This site on a tetratricopeptide repeat protein from Bacillaceae asks a binder to meet aromatic rings and both kinds of charge at once. Its helices present Tyr, Asp, Glu, Lys and Arg side chains, and nearby loops add asparagines that can donate or accept hydrogen bonds. All structures and binding effects here are computed with a model, not measured.

Target sequence: MNRYEESYHLYDEGMVRFENGDYPSSLNCFLKSCELNEHFKTYSRIGECLTKLGKQNESVTYMKKAFELNPNNDKVSLQYSEALIMSGNIIRAREILIRLIDRNSSYKPAKIVLDKISRLNK

Starting nanobody sequence: QVQLVESGGGLVQSGDSLRLSCTASGRTYSINALGWYRQAPGKRRELVADITRSGSTYYADSVKGRFTISRDNTKDTVYLQMNSLKPEDTAVYYCNADVDDRSFGYWGKGTQVTVSS

Structure prediction before any mutation:
Amino acid sequence: MNRYEESYHLYDEGMVRFENGDYPSSLNCFLKSCELNEHFKTYSRIGECLTKLGKQNESVTYMKKAFELNPNNDKVSLQYSEALIMSGNIIRAREILIRLIDRNSSYKPAKIVLDKISRLNK
Amino acid sequence: QVQLVESGGGLVQSGDSLRLSCTASGRTYSINALGWYRQAPGKRRELVADITRSGSTYYADSVKGRFTISRDNTKDTVYLQMNSLKPEDTAVYYCNADVDDRSFGYWGKGTQVTVSS
Repeated sequence: MNRYEESYHLYDEGMVRFENGDYPSSLNCFLKSCELNEHFKTYSRIGECLTKLGKQNESVTYMKKAFELNPNNDKVSLQYSEALIMSGNIIRAREILIRLIDRNSSYKPAKIVLDKISRLNK
Repeated sequence: QVQLVESGGGLVQSGDSLRLSCTASGRTYSINALGWYRQAPGKRRELVADITRSGSTYYADSVKGRFTISRDNTKDTVYLQMNSLKPEDTAVYYCNADVDDRSFGYWGKGTQVTVSS
């Protein structure tokens, strides 16, 4: 099995454990997958696991990595903006959300989040 | 399931142009983005360019201004126009169809691009 095939297998295994709520085991699978093949989806999943485990500071780091690898992905842009909001970086989060809505005006999750931070008085 | 077939690779000289094509078949309605990755010997596979269903485009810094991605929805085909090619662009180019968060999506088998000086 070449490293890309093994990486896909580990990613799939990680998703099974994630769907079952076993976040520590899921995280381990995604970390191993990412060692073999760096991918923005894998960084996103690592961040999701870390958030579920209450490790928000580490999660923000991985959400940033996912966004940097593919800033054109709507989910990853949204996830990084949400992580920035939780870290208090509202200005940067707003910038990302506005650009996301500009390129995809039908992506309702971004509008919901932007409205939410507007209610926080900026 | 989605099948992807790349074409248009080859051997060219520095400064030349090439146009890659990738045609999707199967459940193409599920595709959220079509894109091109490349892998040079000894390097990681990297995202070169993609285009979303809404038409939004992304380009890696190393190819901005030289490469253009476009999509013909009537043929389920994505194109990568590669201008001003450099030896550093030598790689296997892979088409990718992003369909959901559950997987890495679908990949073509790749097409070799070799740029000689």

Numbering is sequential along each chain and follows no antibody scheme. The nanobody engages the site through its CDR2 and CDR3 loops and part of its framework. Mutations are always in the nanobody, and each mutant is built on and compared with the working design, the best so far.

## Asp50Glu, Asp101Arg

In CDR2, Asp50 hydrogen-bonds to target Asn72. In CDR3, Asp101 forms a salt bridge with target Lys75, and its backbone bonds to target Tyr11 and Arg45. Once Asp50Glu and Asp101Arg are in the sequence, predicted affinity is far lower. The model cannot place this mutant reliably. Arginine may be repelled by target Lys75 and Arg45, and glutamate may be too long for the Asn72 bond.

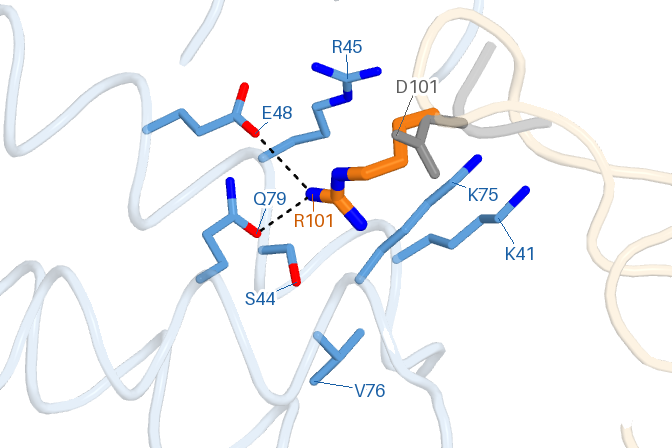
Asp101Arg near target Lys41, Arg45 and Lys75, with the old side chain gray, the new one orange and target residues blue. These views use one predicted model apiece and draw its polar contacts as dashes; the text counts only contacts that most of the models share.

## Asp50Val, Phe104Ala

Asp50Val replaces the partner of target Asn72, while Phe104Ala removes a CDR3 ring that lies against target Tyr8, Tyr11, His39 and Lys41. The mutant is a predicted regression from the working design. Its pose is uncertain, but valine has no side-chain hydrogen bond to offer and alanine covers little of the aromatic patch, so either could contribute.

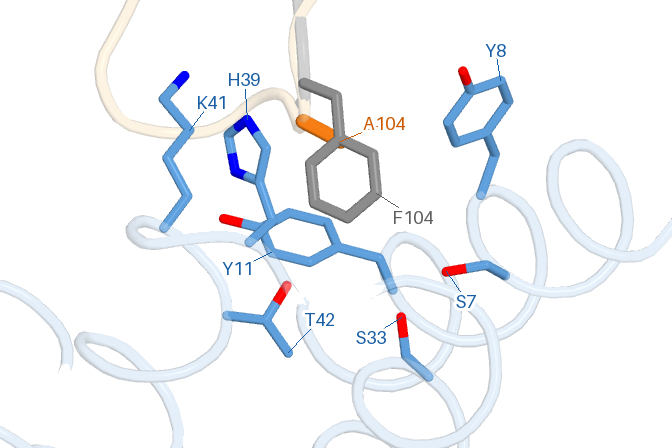
Phe104Ala beside target Tyr8, Tyr11, His39 and Lys41.

## Ser56Asn, Phe104Lys

Ser56Asn alters a CDR2 residue that bonds to target Asn72 through both backbone and side chain and rests against target Arg103. Phe104Lys replaces the ring among the target tyrosines. The prediction for binding is a large loss, with no dependable pose. Lysine probably fills the ring's place poorly and brings positive charge near target Lys41; asparagine may also disturb the bonds to Asn72.

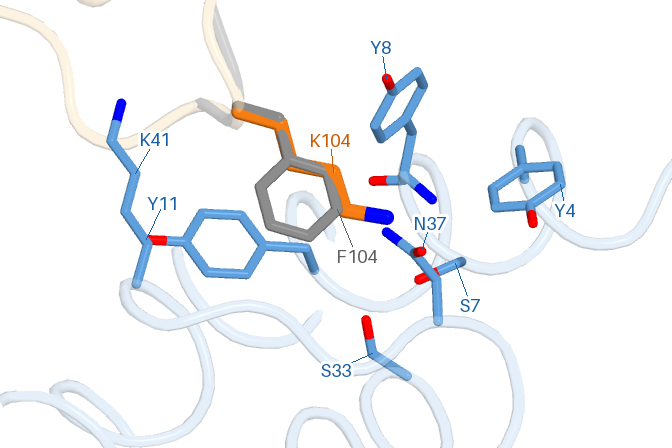
Phe104Lys laid onto the working design's pose, near target Tyr8, Tyr11 and Lys41.

## Asp101Asn, Arg102Val

Asp101Asn neutralizes the partner of target Lys75. Arg102Val replaces a CDR3 residue that forms salt bridges with target Asp12 and Glu19 and lies along target Met15. Predicted binding deteriorates sharply, and the geometry is unresolved. Valine has neither the reach nor the charge to span these acids, a plausible cause that the pair does not isolate.

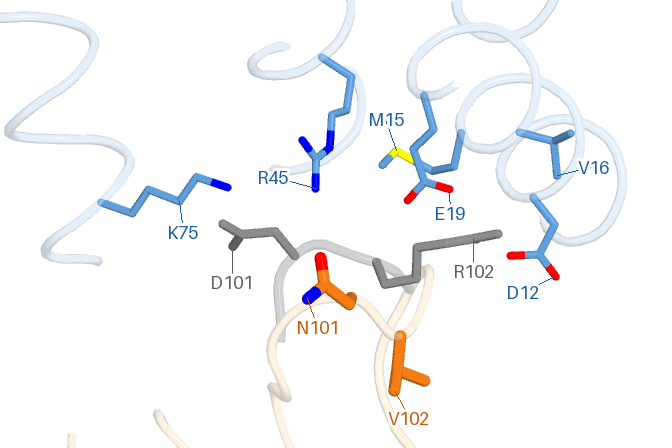
Asp101Asn and Arg102Val with target Asp12, Met15, Glu19, Arg45 and Lys75.

## Asp101Gln, Arg102Asn

Asp101Gln and Arg102Asn put amides in place of the residues paired with target Lys75 and with target Asp12 and Glu19. With both present, affinity is expected to be much lower. No trustworthy complex emerges. Asparagine is polar but short and neutral, so it is probably a poor substitute for arginine between the acids.

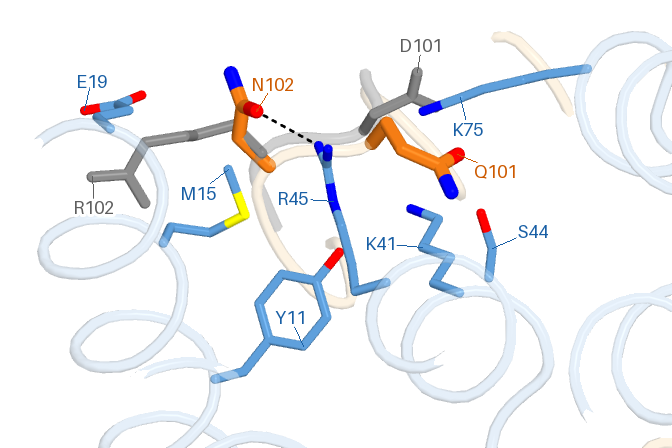
Asp101Gln and Arg102Asn with target Met15, Glu19, Arg45 and Lys75.

## Tyr58Asn, Phe104Asp

Tyr58Asn removes a CDR2 ring that rests on target Pro71 and Asn72, and Phe104Asp removes the ring against target Tyr8 and Tyr11. This is a large predicted regression, and the nanobody's position is unclear. Both changes give up packing surface, and burying aspartate among aromatic rings would likely cost favorable contact with water.

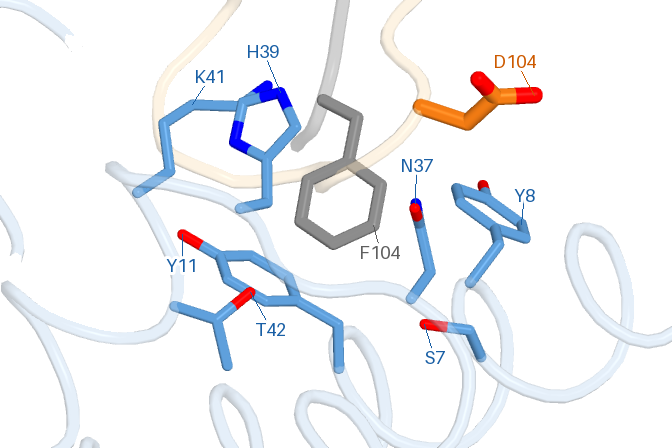
Phe104Asp beside target Tyr8, Tyr11, His39 and Lys41.

## Asp100Tyr, Phe104Gln

Asp100Tyr changes a CDR3 residue whose backbone bonds to target Lys41, while Phe104Gln replaces the ring packed against that same lysine. The computed result is a heavy loss of binding. Without a reliable pose the cause is open: glutamine lacks a broad aromatic face, and tyrosine at 100 might reshape the loop.

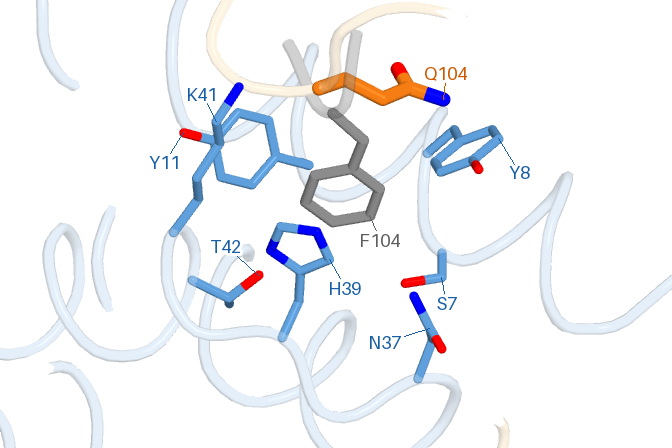
Phe104Gln laid onto the working design's pose, near target Tyr8, Tyr11 and Lys41.

## Asp50Ser, Thr52Ser

Asp50Ser shortens the residue bonded to target Asn72, and Thr52Ser trims a CDR2 neighbor that only grazes it. Modelled binding deteriorates, and the placement is uncertain. Because Thr52 makes so little contact, a likelier explanation is that serine at 50 cannot reproduce the aspartate's bond.

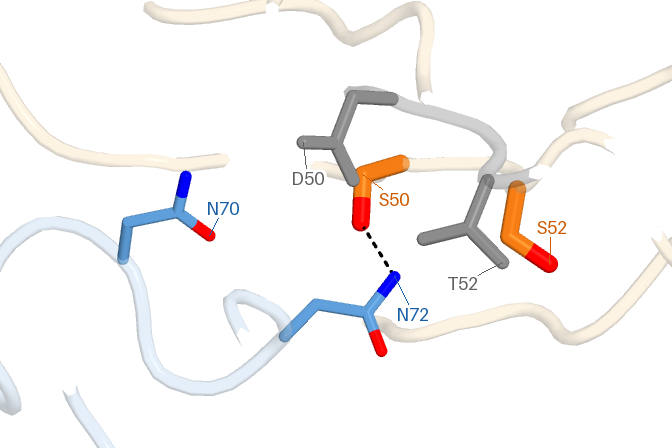
Asp50Ser and Thr52Ser beside target Asn70 and Asn72.

## Ser56Asn, Tyr58Trp, Arg102Glu

Ser56Asn and Tyr58Trp enlarge CDR2 residues that contact target Asn72, while Arg102Glu reverses the charge facing target Asp12 and Glu19. Once these are in place, predicted affinity is far lower. The model settles on no clear arrangement. Repulsion between the acids is a likely factor, and it could mask any effect of the CDR2 changes.

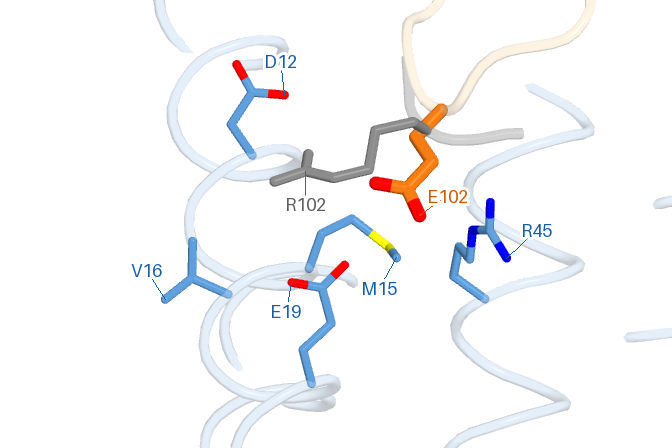
Arg102Glu near target Asp12, Met15 and Glu19.

## Tyr58His, Asp100Trp, Asp101Asn

Tyr58His shrinks the ring on target Pro71. Asp100Trp and Asp101Asn replace the acids that contact target Lys41 and Lys75, respectively. The mutant is predicted to fall far behind the working design. With no credible pose, contacts cannot explain this, though tryptophan may crowd the loop or histidine may cover the proline poorly.

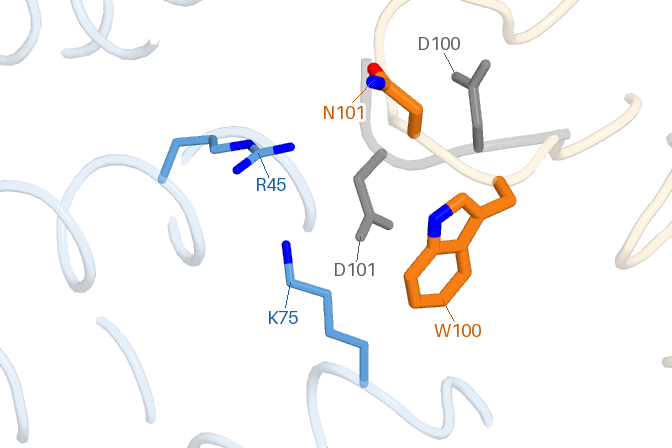
Asp100Trp and Asp101Asn laid onto the working design's pose, near target Arg45 and Lys75.

## Ser54Asp, Asp101Thr

Ser54Asp replaces a CDR2 hydroxyl bonded to the backbone of target Arg103, and Asp101Thr alters the residue contacting target Arg45 and Lys75. The predicted effect on binding is a large loss. The pose is unreliable and the cause unclear; threonine's branching close to the backbone might hinder the bond to target Arg45.

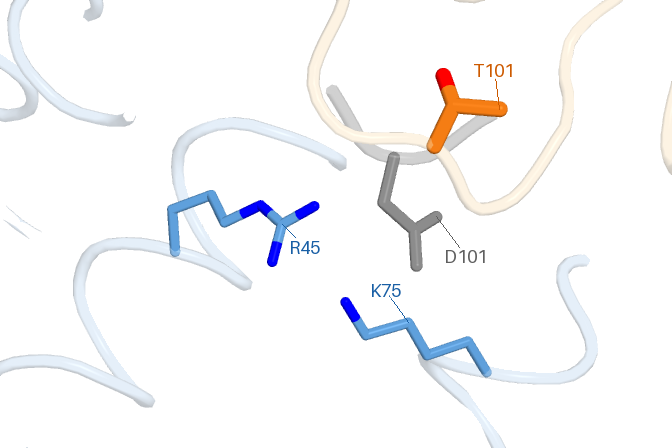
Asp101Thr beside target Arg45 and Lys75.

## Asp50Arg, Asp100Ser, Ser103Arg

Asp50Arg replaces the partner of target Asn72, while Asp100Ser and Ser103Arg change CDR3 residues whose backbones bond to target Lys41. Computed binding deteriorates greatly, with no well-defined complex. The arginines may be too bulky, and all three changes make the nanobody more positive, which could be unfavorable near that lysine. The starting sequence is still the working design.

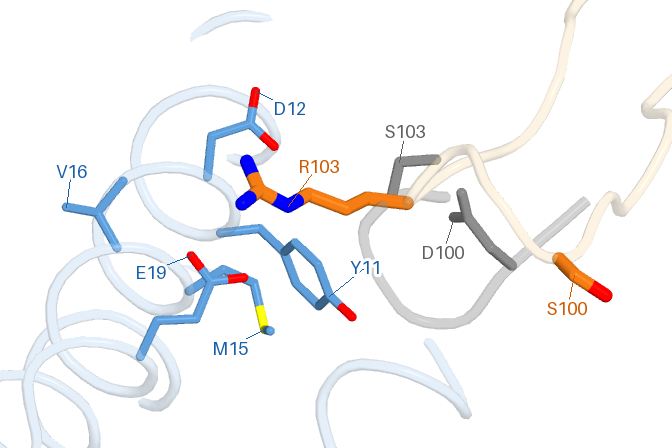
Ser103Arg and Asp100Ser with target Tyr11, Asp12, Met15 and Glu19.

## Ser54Arg, Tyr58Phe

Ser54Arg replaces the residue bonded to the backbone of target Arg103, and Tyr58Phe removes the hydroxyl from the ring on target Pro71 and Asn72. With both in the sequence, predicted affinity is far higher, and this becomes the working design.

Arg54 lies against target Asn104 and hydrogen-bonds to it and to target Ser106, while Phe58 preserves the ring contacts. Nanobody Gln39 loses touch with target Tyr4, and the Asp101 backbone loses its bond to target Tyr11. Arginine's reach or a more hydrophobic ring could explain the gain; the pair does not distinguish them.

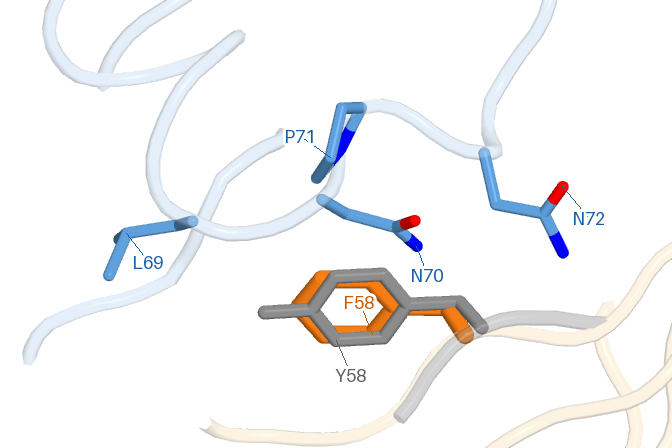
Tyr58Phe beside target Asn70, Pro71 and Asn72.

## Asp101Gln, Phe104Trp

Asp101Gln changes a residue that now rests against target Lys75 without a salt bridge and bonds through its backbone to target Arg45. Phe104Trp enlarges the ring against target Tyr8, Tyr11, His39 and Lys41. The mutant is a predicted improvement on the working design, and both mutations carry forward.

Gln101 retains the aspartate's contacts. Trp104 keeps those of phenylalanine, extends to target Tyr4 and Ser7, and hydrogen-bonds to target His39. Fuller coverage of the aromatic patch is a plausible reason, though not an isolated one. Glutamine's acceptance here also suggests that the earlier loss with Asp101Gln owed more to Arg102Asn.

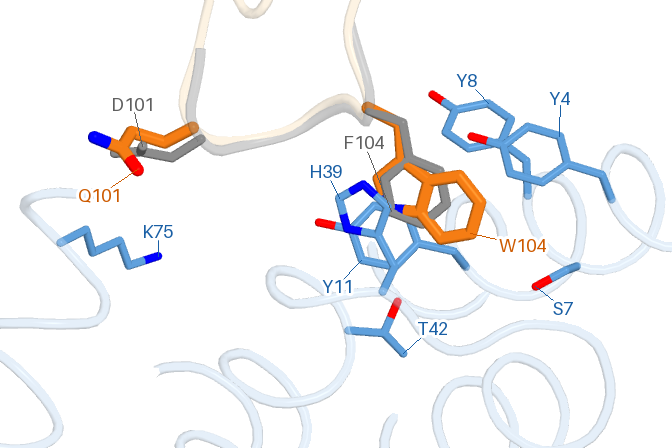
Phe104Trp and Asp101Gln with target Tyr4, Ser7, Tyr8, Tyr11, His39 and Lys75.

## Arg54Met, Gln101Asn, Ser103Thr

Arg54Met replaces a side chain lying against target Asn104. Gln101Asn shortens the residue at target Arg45 and Lys75, and Ser103Thr adds a methyl group where the backbone bonds to target Lys41. The prediction for binding is a gain, and all three enter the working design.

Met54 only brushes target Arg103 and Asn104, while Asn101 and Thr103 keep their predecessors' contacts. The contacts do not explain the gain, but they suggest that arginine at 54 is dispensable.

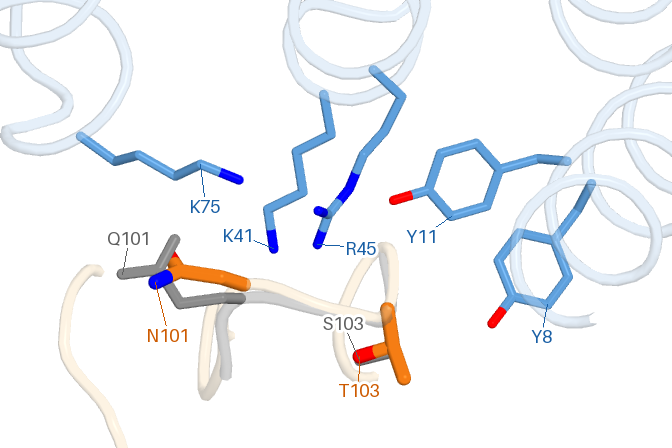
Gln101Asn and Ser103Thr with target Tyr11, Lys41, Arg45 and Lys75.

## Thr52Val, Asp100Phe, Arg102Glu

Thr52Val alters a marginal contact with target Asn72, and Asp100Phe changes a residue whose backbone bonds to target Lys41. Arg102Glu replaces the arginine bridging target Asp12 and Glu19, whose backbone now also bonds to target Tyr11. Predicted binding deteriorates sharply, so the mutations are dropped. No pose is dependable, but charge repulsion is again plausible, and a ring at 100 may add to the cost.

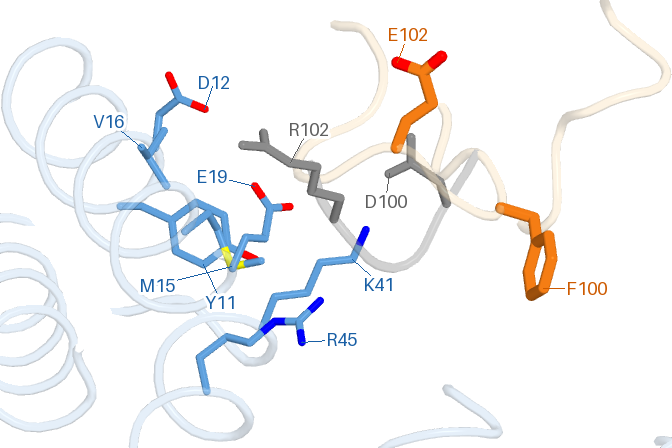
Arg102Glu and Asp100Phe laid onto the working design's pose, near target Asp12, Glu19 and Lys41.

## Thr103Glu, Trp104Val

Thr103Glu adds charge at a residue whose backbone bonds to target Lys41. Trp104Val removes the ring spanning target Tyr4, Ser7, Tyr8, Tyr11, His39 and Lys41. Once both are present, affinity is expected to be far lower, and neither is kept. The complex is poorly defined. Valine is hydrophobic but probably too small for this patch, while glutamate's share of the loss is unknown.

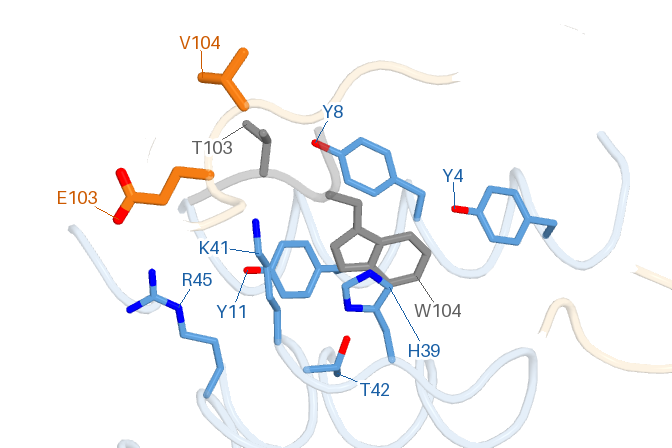
Trp104Val and Thr103Glu laid onto the working design's pose, near target Tyr4, Tyr8, Tyr11 and Lys41.

## What the predictions favor

The best design carries Ser54Met, Tyr58Phe, Asp101Asn, Ser103Thr and Phe104Trp. It is predicted to bind far better than the starting nanobody, and its interface is modelled with confidence.

Final nanobody sequence: QVQLVESGGGLVQSGDSLRLSCTASGRTYSINALGWYRQAPGKRRELVADITRMGSTFYADSVKGRFTISRDNTKDTVYLQMNSLKPEDTAVYYCNADVDNRTWGYWGKGTQVTVSS

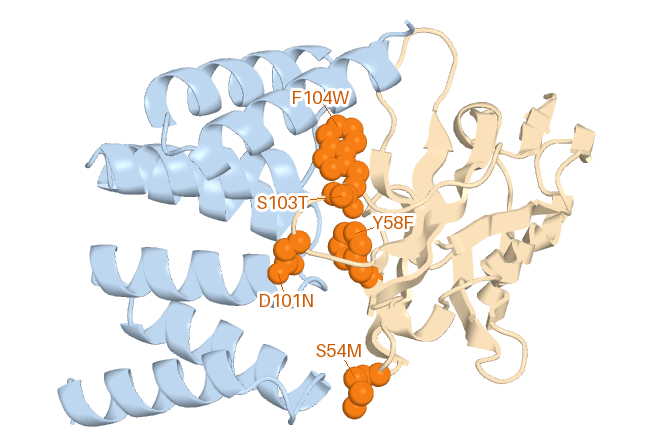
The whole final complex, with the target pale blue, the nanobody pale orange and side chains that differ from the start as orange spheres.

Every mutant combines changes, so preferences at single positions are inferences. In CDR3, the predictions favor a large aromatic residue at 104 to cover the target's tyrosines, and arginine at 102 to span target Asp12 and Glu19. Target Lys41 is held by a salt bridge from Asp98 and by the backbones of Asp100 and a small hydroxyl residue at 103. Position 101 accepts a neutral amide beside target Lys75.

In CDR2, they favor Asp50 and Ser56 to hydrogen-bond with the target's Asn70–Asn72 loop, and a phenyl ring at 58 on target Pro71. Position 54 appears more permissive. The framework contacts, never mutated here, include Arg44 with target Glu38, Leu47 with target Asn70, and nanobody Arg45 and Trp107 with target Tyr4.

The predictions argue against non-aromatic residues at 104, any of the tested replacements for Arg102 or Asp50, bulky rings at 100, and long charged side chains at 103.